# Fitting a minibinder to a bacterial core-binding domain

The starting design is a 92-residue minibinder that lies against a largely helical face of a bacterial core-binding (CB) domain-containing protein.

Target sequence: MSPTELERYHRLYELHLTNLTLQGKRPATIDAYSRAVRRISEFFDRSPDTLSTTDLKNFFASLISTHSWSTVKLDRSGLQFFYCHTLNY

Starting design: NFKKKEILKALEELLKKLEEFIKDPSKKNHEEFLKAIRDILEDYEDDITDDQVEMLENILWVFEDDKNMPMKVMKRVYELFEEMYEEVKKAN

This is the structural model for those sequences.
């Protein structure tokens, strides 16, 4: 990840945390939804705002094969929150 | 649940369609697999748990673009459907 992309990623990540707090999410939910964003970013070595729908589908196909359904469900919820409230998609 | 037998039959059909798609990943078998998922959601969304609905919706979303899925992913999805079958079978 380039220095410019990394800086943008960190800004979006902090905004994600702020949005979770402002919506009154419990600490465990904040942890899970934050981990979702970190996991997908690490999977691609990219900021999640740069990912296509196809990238997201590939990530979830991999997650299904490597993690419990509970983890897949939490990551889905966390990423839906991020895209909806932080990227306004 | 009065619809339990219907849901179990629909899940058996879903497992059969996934097996056929795994053996032969044709456009036809792909579409029949997706239809089997959609039929359960359409007919029984109110009769299964929210977790089960979310699982079916996620798998539908992942598979709907007709991509060659790795065998590892397909086998895991089969296991998830078997788990759902047992959950429905045990439900009161």
């Amino acid at each position: 990840m380039s220095p410019t992309e990394l800086e943008r990623y960190h800004r979006l990540y902090e905004l994600h945390l702020t949005n979770l707090t402002l919506q009154g999410k419990r600490p465990a939910t904040i942890d899970a939804y934050s981990r979702a964003v970190r996991r997908i970013s690490e999977f691609f070595d990219r900021s999640p705002d740069t990912l296509s729908t196809t990238d997201l589908k590939n990530f979830f196909a991999s997650l299904i094969s490597t993690h419990s359904w509970s983890t897949v469900k939490l990551d889905r919820s966390g990423l839906q929150f991020f895209y909806c409230h932080t990227l306004n998609y | 649940n009065f619809k339990k037998k219907e849901i179990l039959k629909a899940l058996e059909e879903l497992l059969k369609k996934l097996e056929e798609f795994i053996k032969d990943p044709s456009k036809k078998n792909h579409e029949e697999f997706l239809k089997a998922i959609r039929d359960i959601l359409e007919d029984y969304e109110d009769d299964i748990t929210d977790d089960q609905v979310e699982m079916l919706e996620n798998i539908l979303w992942v598979f709907e673009d007709d991509k060659n899925m790795p065998m590892k992913v397909m086998k895991r999805v089969y296991e998830l459907f078997e788990e759902m079958y047992e959950e429905v079978k045990k439900a009161n």

All structures and binding outcomes here come from computer prediction, not from experiment.

The binder docks through its third and fourth helices and the loop between them. Along helix 3, its Asp51, Glu54, Met55 and Asn58 meet a target patch formed by Trp69, Lys73 and Arg76. Further on, the binder's Trp61 rests against the target's Leu56, Lys57 and Phe60, while its Glu64 and Asp65 form salt bridges with that same lysine. The binder's Val62, Met69 and Val73 gather around the target's Ala61, and its Lys72 and Arg76 lie over the target's Ser65, with the arginine also reaching the target's Ile64.

Each step makes one or more replacements in the baseline, the best design so far, and is compared with it.

## Around the target's Trp69 and Ser65

What does Glu54→Tyr do in the binder's helix 3? Predicted binding is weaker. The glutamate lies against the target's Lys73, whereas the tyrosine spreads over Trp69, Lys73 and Arg76. The broader contact may not repay the loss of a negative charge beside two basic residues.

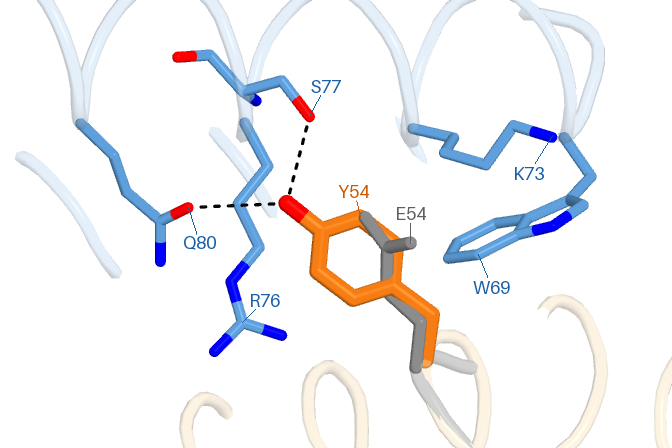
Glu54→Tyr near the target's Trp69, Lys73 and Arg76, with the old side chain in gray, the new one in orange and target residues in blue. In every panel, a dashed line is a polar contact in that particular model; the text counts only contacts that most of the models share.

How does the binder fare with Lys72→Tyr + Leu80→Val, both in helix 4? It ranks far lower. Originally, Lys72 rests on the target's Ser65 and Leu80 grazes its Ile64 and Trp69; afterwards, the complex has no reliable arrangement. Either the rigid ring or the shorter, branched valine could be responsible.

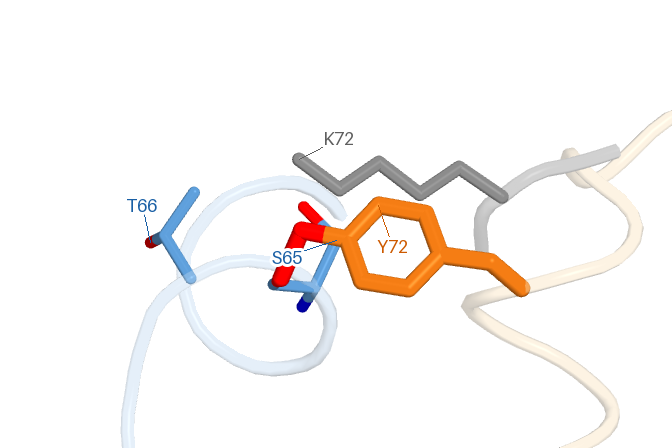
Lys72→Tyr beside the target's Ser65 and Thr66.

Does Met55→Tyr suit helix 3 of the binder? It is predicted to diminish binding sharply. Methionine lies against the target's Trp69, but with tyrosine the binder cannot be placed with confidence. A flexible, nonpolar chain probably follows the tryptophan's surface in a way that a stiff ring cannot.

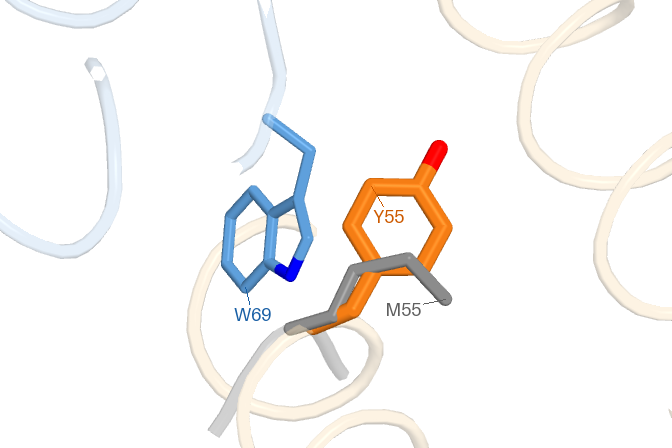
Met55→Tyr next to the target's Trp69.

What about Asp51→Glu + Lys72→Arg, which keeps both charges in the binder? This design is predicted to bind much more weakly. Asp51 has a hydrogen bond to the target's Trp69 and a salt bridge to its Lys73; the longer glutamate loses both and merely leans on Trp69. Arg72 still meets the target's Ser65, and the binder's Leu80 settles against Trp69. The lost polar bonds are a plausible cause, though neither replacement is tested alone.

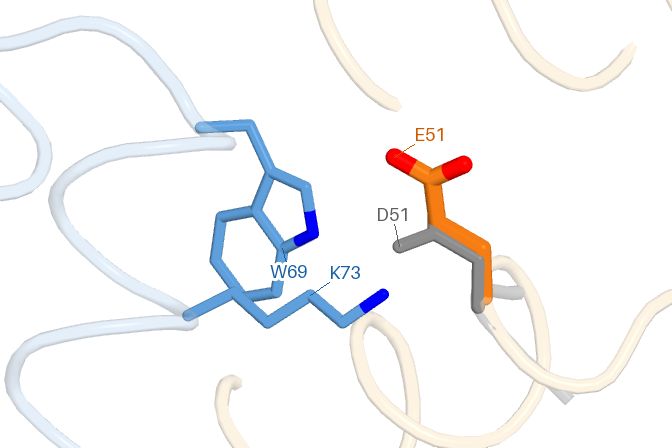
Asp51→Glu with the target's Trp69 and Lys73.

## The Lys57 edge and the neighboring nonpolar surface

What happens with Asp65→Tyr in the binder's connecting loop? The design ranks lower. Aspartate pairs with the target's Lys57, which tyrosine only brushes, and the salt bridge from the binder's Glu64 disappears too. This suggests that the two acids hold the lysine together.

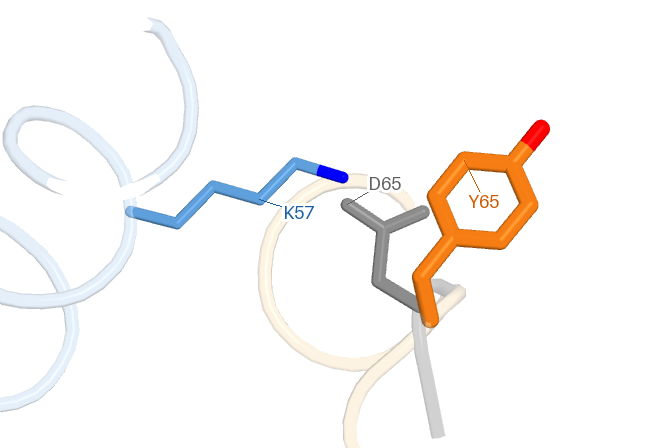
Asp65→Tyr beside the target's Lys57.

And Glu64→Phe, at the end of the binder's helix 3? The replacement is predicted to be severely damaging. Phenylalanine cannot reproduce the glutamate's salt bridge to the target's Lys57, and no dependable binding pose emerges. Losing the charge while adding bulk may account for this.

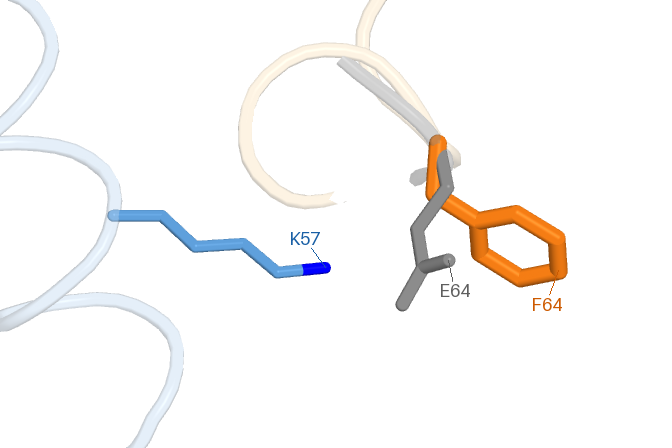
Glu64→Phe near the target's Lys57.

Back in the middle of that helix, how does Met55→Asn compare? Predicted binding is far weaker. In place of methionine's contact with the target's Trp69, there is no convincing complex. Asparagine is short and polar, so together with the tyrosine result this points to a need for both nonpolar character and a suitable shape.

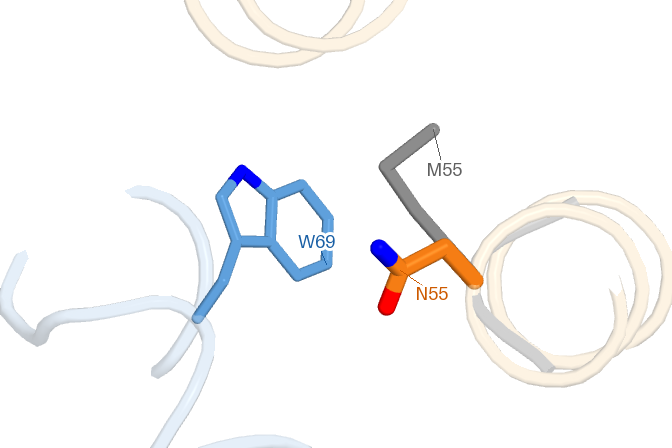
Met55→Asn next to the target's Trp69.

What comes of Glu64→Arg + Val73→Ile, one on each of the binder's contacting helices? The pair ranks far below the baseline, and its docking is uncertain. Arginine puts a positive charge where glutamate pairs with the target's Lys57, and isoleucine adds bulk where valine meets the target's Ala61. Repulsion, crowding or both could be at work.

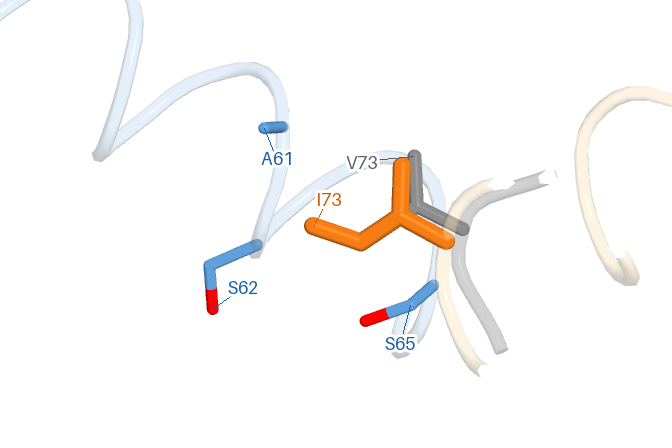
Val73→Ile near the target's Ala61, Ser62 and Ser65.

Is Leu80→Asp a match for the binder's helix 4? It is predicted to diminish binding greatly. Leucine only skims the target's Ile64 and Trp69, yet aspartate leaves the binder without a settled position. A charge beside these nonpolar residues is probably costly, and aspartate may also weaken the helix.

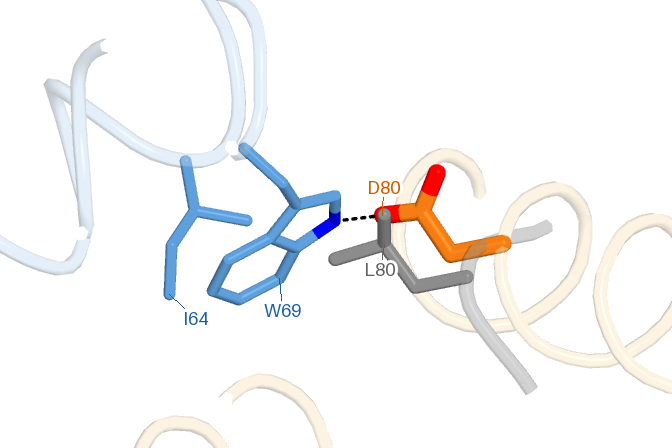
Leu80→Asp with the target's Ile64 and Trp69.

Where does Glu64→Leu leave the binder? It is predicted to bind more weakly, though the drop is smaller than with phenylalanine. The salt bridge to the target's Lys57 becomes a glancing touch. Every variant at this position removes the acid and loses ground, which suggests that the charge matters. The starting design remains the baseline.

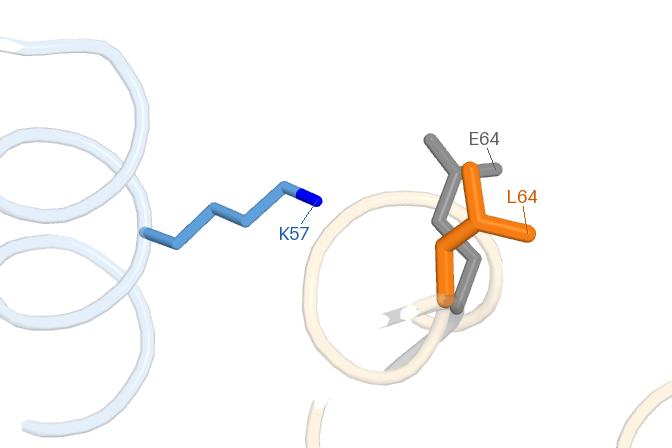
Glu64→Leu beside the target's Lys57.

## Across the middle of the interface

What follows from Trp61→Glu in the binder's helix 3? Predicted binding is much weaker. The tryptophan covers the target's Leu56, Lys57 and Phe60 and has a backbone hydrogen bond with Lys57; the glutamate version finds no trustworthy fit. Even near a lysine, an acid seems a poor substitute for a broad aromatic surface.

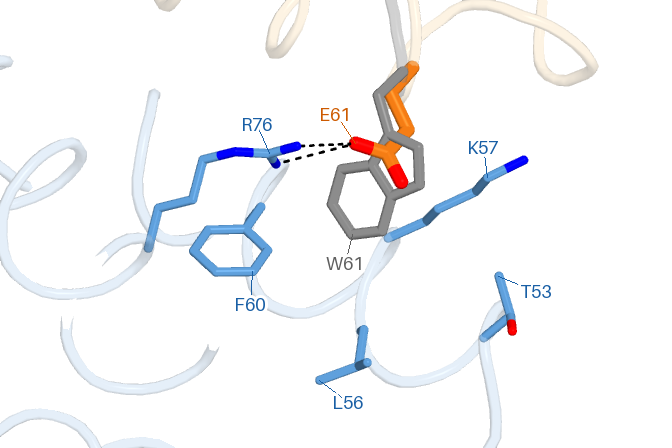
Trp61→Glu among the target's Leu56, Lys57 and Phe60.

How do two larger binder side chains, Val62→Phe + Val77→Trp, affect the result? They rank far lower. Val62 sits against the target's Ala61 and Val77 just reaches its Ile64, but with both rings present the pose becomes doubtful. Overfilling is a reasonable guess, although the effect cannot be assigned to either ring.

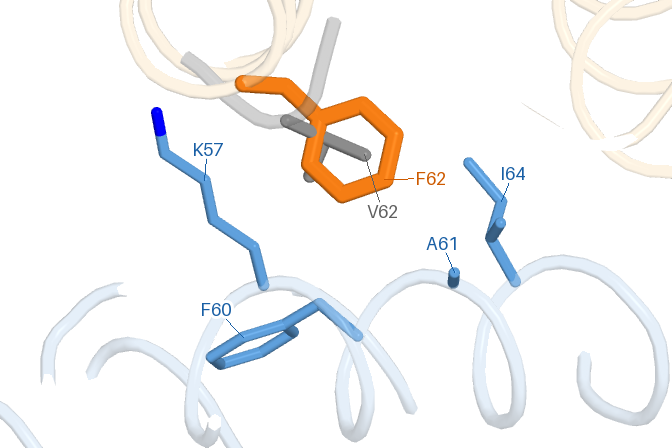
Val62→Phe near the target's Phe60, Ala61 and Ile64.

Does Asn58→Lys suit the binder's helix 3? It is predicted to be highly damaging. Asparagine nestles against the target's Trp69 and Arg76 and hydrogen-bonds to the arginine. With lysine, no clear binding mode remains, perhaps because a longer, positive side chain must sit beside another positive charge.

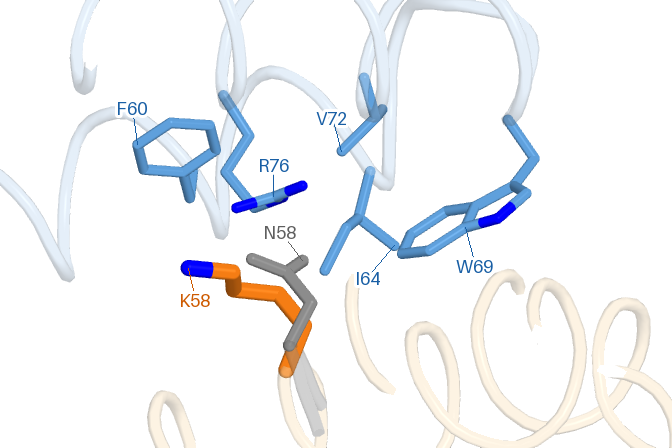
Asn58→Lys with the target's Trp69, Val72 and Arg76.

What is the effect of Arg76→Glu in the binder's helix 4? The design is predicted to bind far more weakly. The arginine lies across the target's Ile64 and Ser65, while the glutamate variant cannot be docked reliably. Neither target residue is charged, so no broken salt bridge explains this; an acid may simply be unwelcome on this surface.

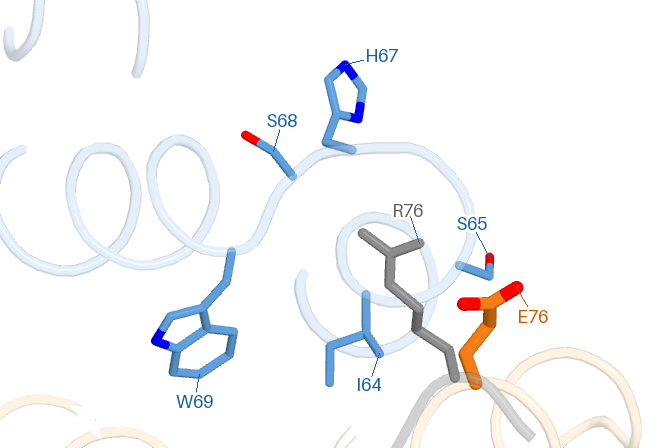
Arg76→Glu near the target's Ile64, Ser65 and Trp69.

## The binder's loop and helix 4

What does Asp66→Asn bring to the binder's loop? It is predicted to boost binding, and it enters the baseline. Aspartate has no consistent target contact, and asparagine only grazes the target's Asn58. Elsewhere, the binder's Glu54 gains a salt bridge to the target's Lys73. Removing a charge may subtly shift the docking, but the local contacts explain little.

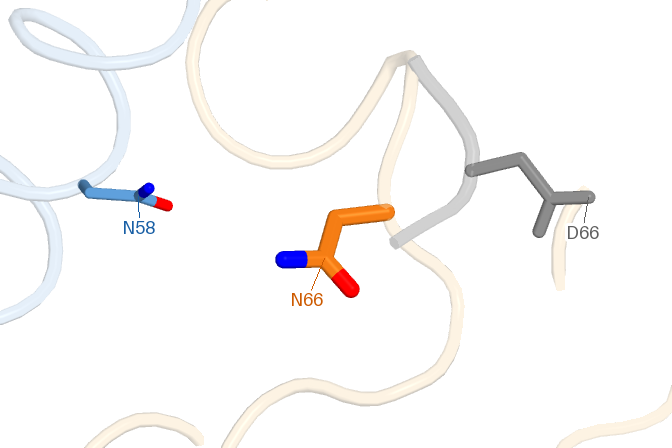
Asp66→Asn beside the target's Asn58.

How does Asn1→Ser + Leu80→Met, at the binder's N-terminus and in helix 4, compare with this new baseline? It ranks higher, and both replacements are carried forward. Position 1 makes no lasting contact before or after. Where leucine skims the target's Ile64 and Trp69, methionine rests properly on Trp69. Its flexible reach is a plausible explanation, but the step does not separate the two replacements.

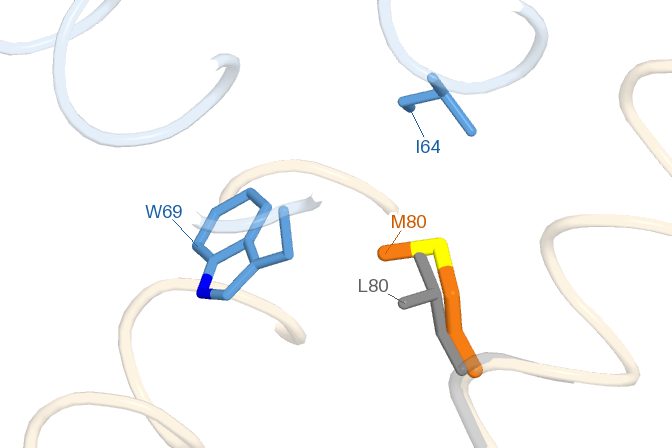
Leu80→Met with the target's Ile64 and Trp69.

What about Met80→Phe at that same binder position? Predicted binding is much weaker, so methionine stays. The ring still meets the target's Trp69, but other contacts rearrange. The binder's Met55 gains the target's Lys73, and its Lys72 and Arg76 hydrogen-bond to the target backbone at Ser65 and Ile64, respectively. Meanwhile, the binder's Asp51 loses its hydrogen bond to Trp69, its Asn58 leaves that ring, and its Arg76 no longer packs against Ser65. The rigid phenylalanine may disturb the fit around the tryptophan more than the new contacts can offset.

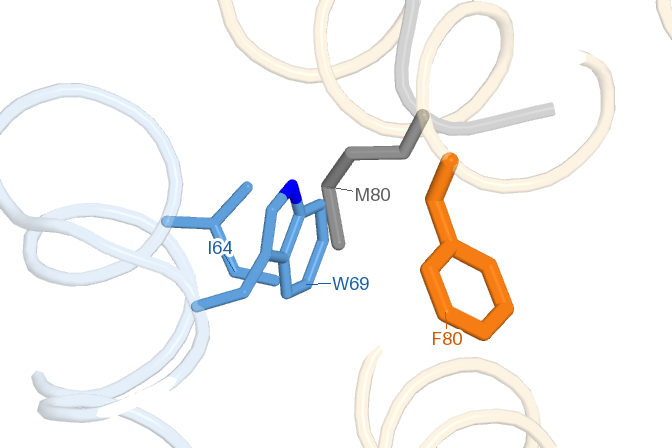
Met80→Phe beside the target's Ile64 and Trp69.

Returning to the binder's loop, how does Asp65→Arg fare? It ranks far lower. The salt bridge to the target's Lys57 gives way to a faint contact between like charges. Neutral tyrosine costs less here, albeit on an earlier baseline, which fits the idea that repulsion adds to the loss of attraction.

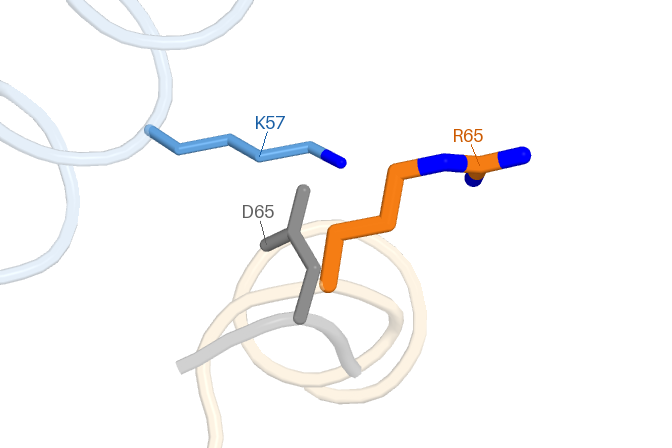
Asp65→Arg near the target's Lys57.

What happens when Arg76→Gly removes a side chain from the binder's helix 4? The replacement is predicted to be advantageous and is kept. Arginine's packing on the target's Ile64 and Ser65 dwindles to a slight touch on Ile64, while the binder's Met80 now rests against that isoleucine. The freed space may let methionine settle in. It also suggests that the earlier glutamate suffers from what it introduces, more than from the missing arginine.

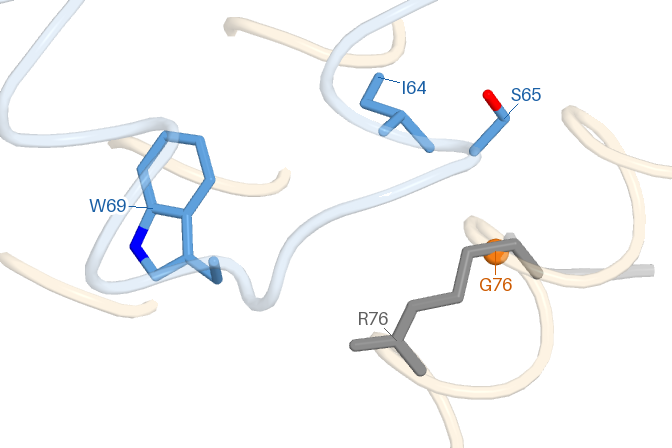
Arg76→Gly with the target's Ile64, Ser65 and Trp69.

## What this target wants from a binder

The best design carries Asn1→Ser + Asp66→Asn + Arg76→Gly + Leu80→Met. It ranks far above the starting design, and its interface is predicted with confidence.

Final design: SFKKKEILKALEELLKKLEEFIKDPSKKNHEEFLKAIRDILEDYEDDITDDQVEMLENILWVFEDNKNMPMKVMKGVYEMFEEMYEEVKKAN

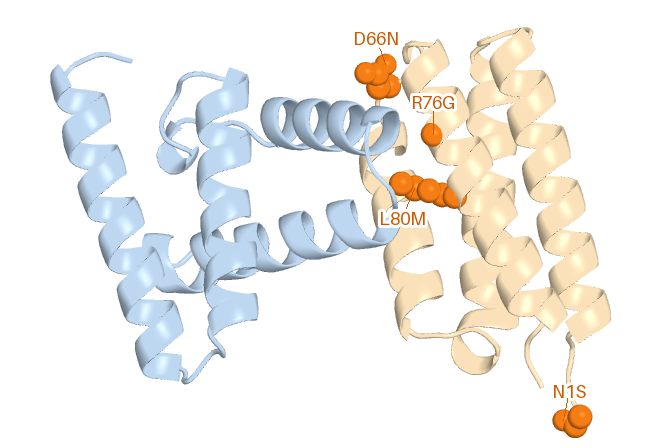
The whole final complex, with the target in pale blue, the binder in pale orange and side chains that differ from the start as orange spheres.

The predictions favor a closely fitted nonpolar center. The binder's Trp61 supplies a broad aromatic face for the target's Leu56, Lys57 and Phe60. Flexible methionines at binder positions 55 and 80 meet the target's Trp69, with Met80 also reaching Ile64. The binder's Val62, Met69 and Val73 remain around the target's Ala61, and its Lys72 remains on Ser65, though none of these is tested alone.

Around that center, they favor acids facing the target's basic residues. Binder Glu64 and Asp65 pair with Lys57, Asp51 bonds to Trp69 and Lys73, and Glu54 ends up in a salt bridge with the target's Arg76. Small, uncharged residues rank best at binder positions 58, 66 and 76: asparagine at the first two and glycine at the third.

The predictions argue against removing those acids, placing positive charges at binder positions 58 or 65, putting acids at 61, 76 or 80, and shortening Met55 to a polar residue. Every step that introduces an aromatic ring ranks lower, even when contacts are gained, so fit and charge appear to matter more here than added bulk.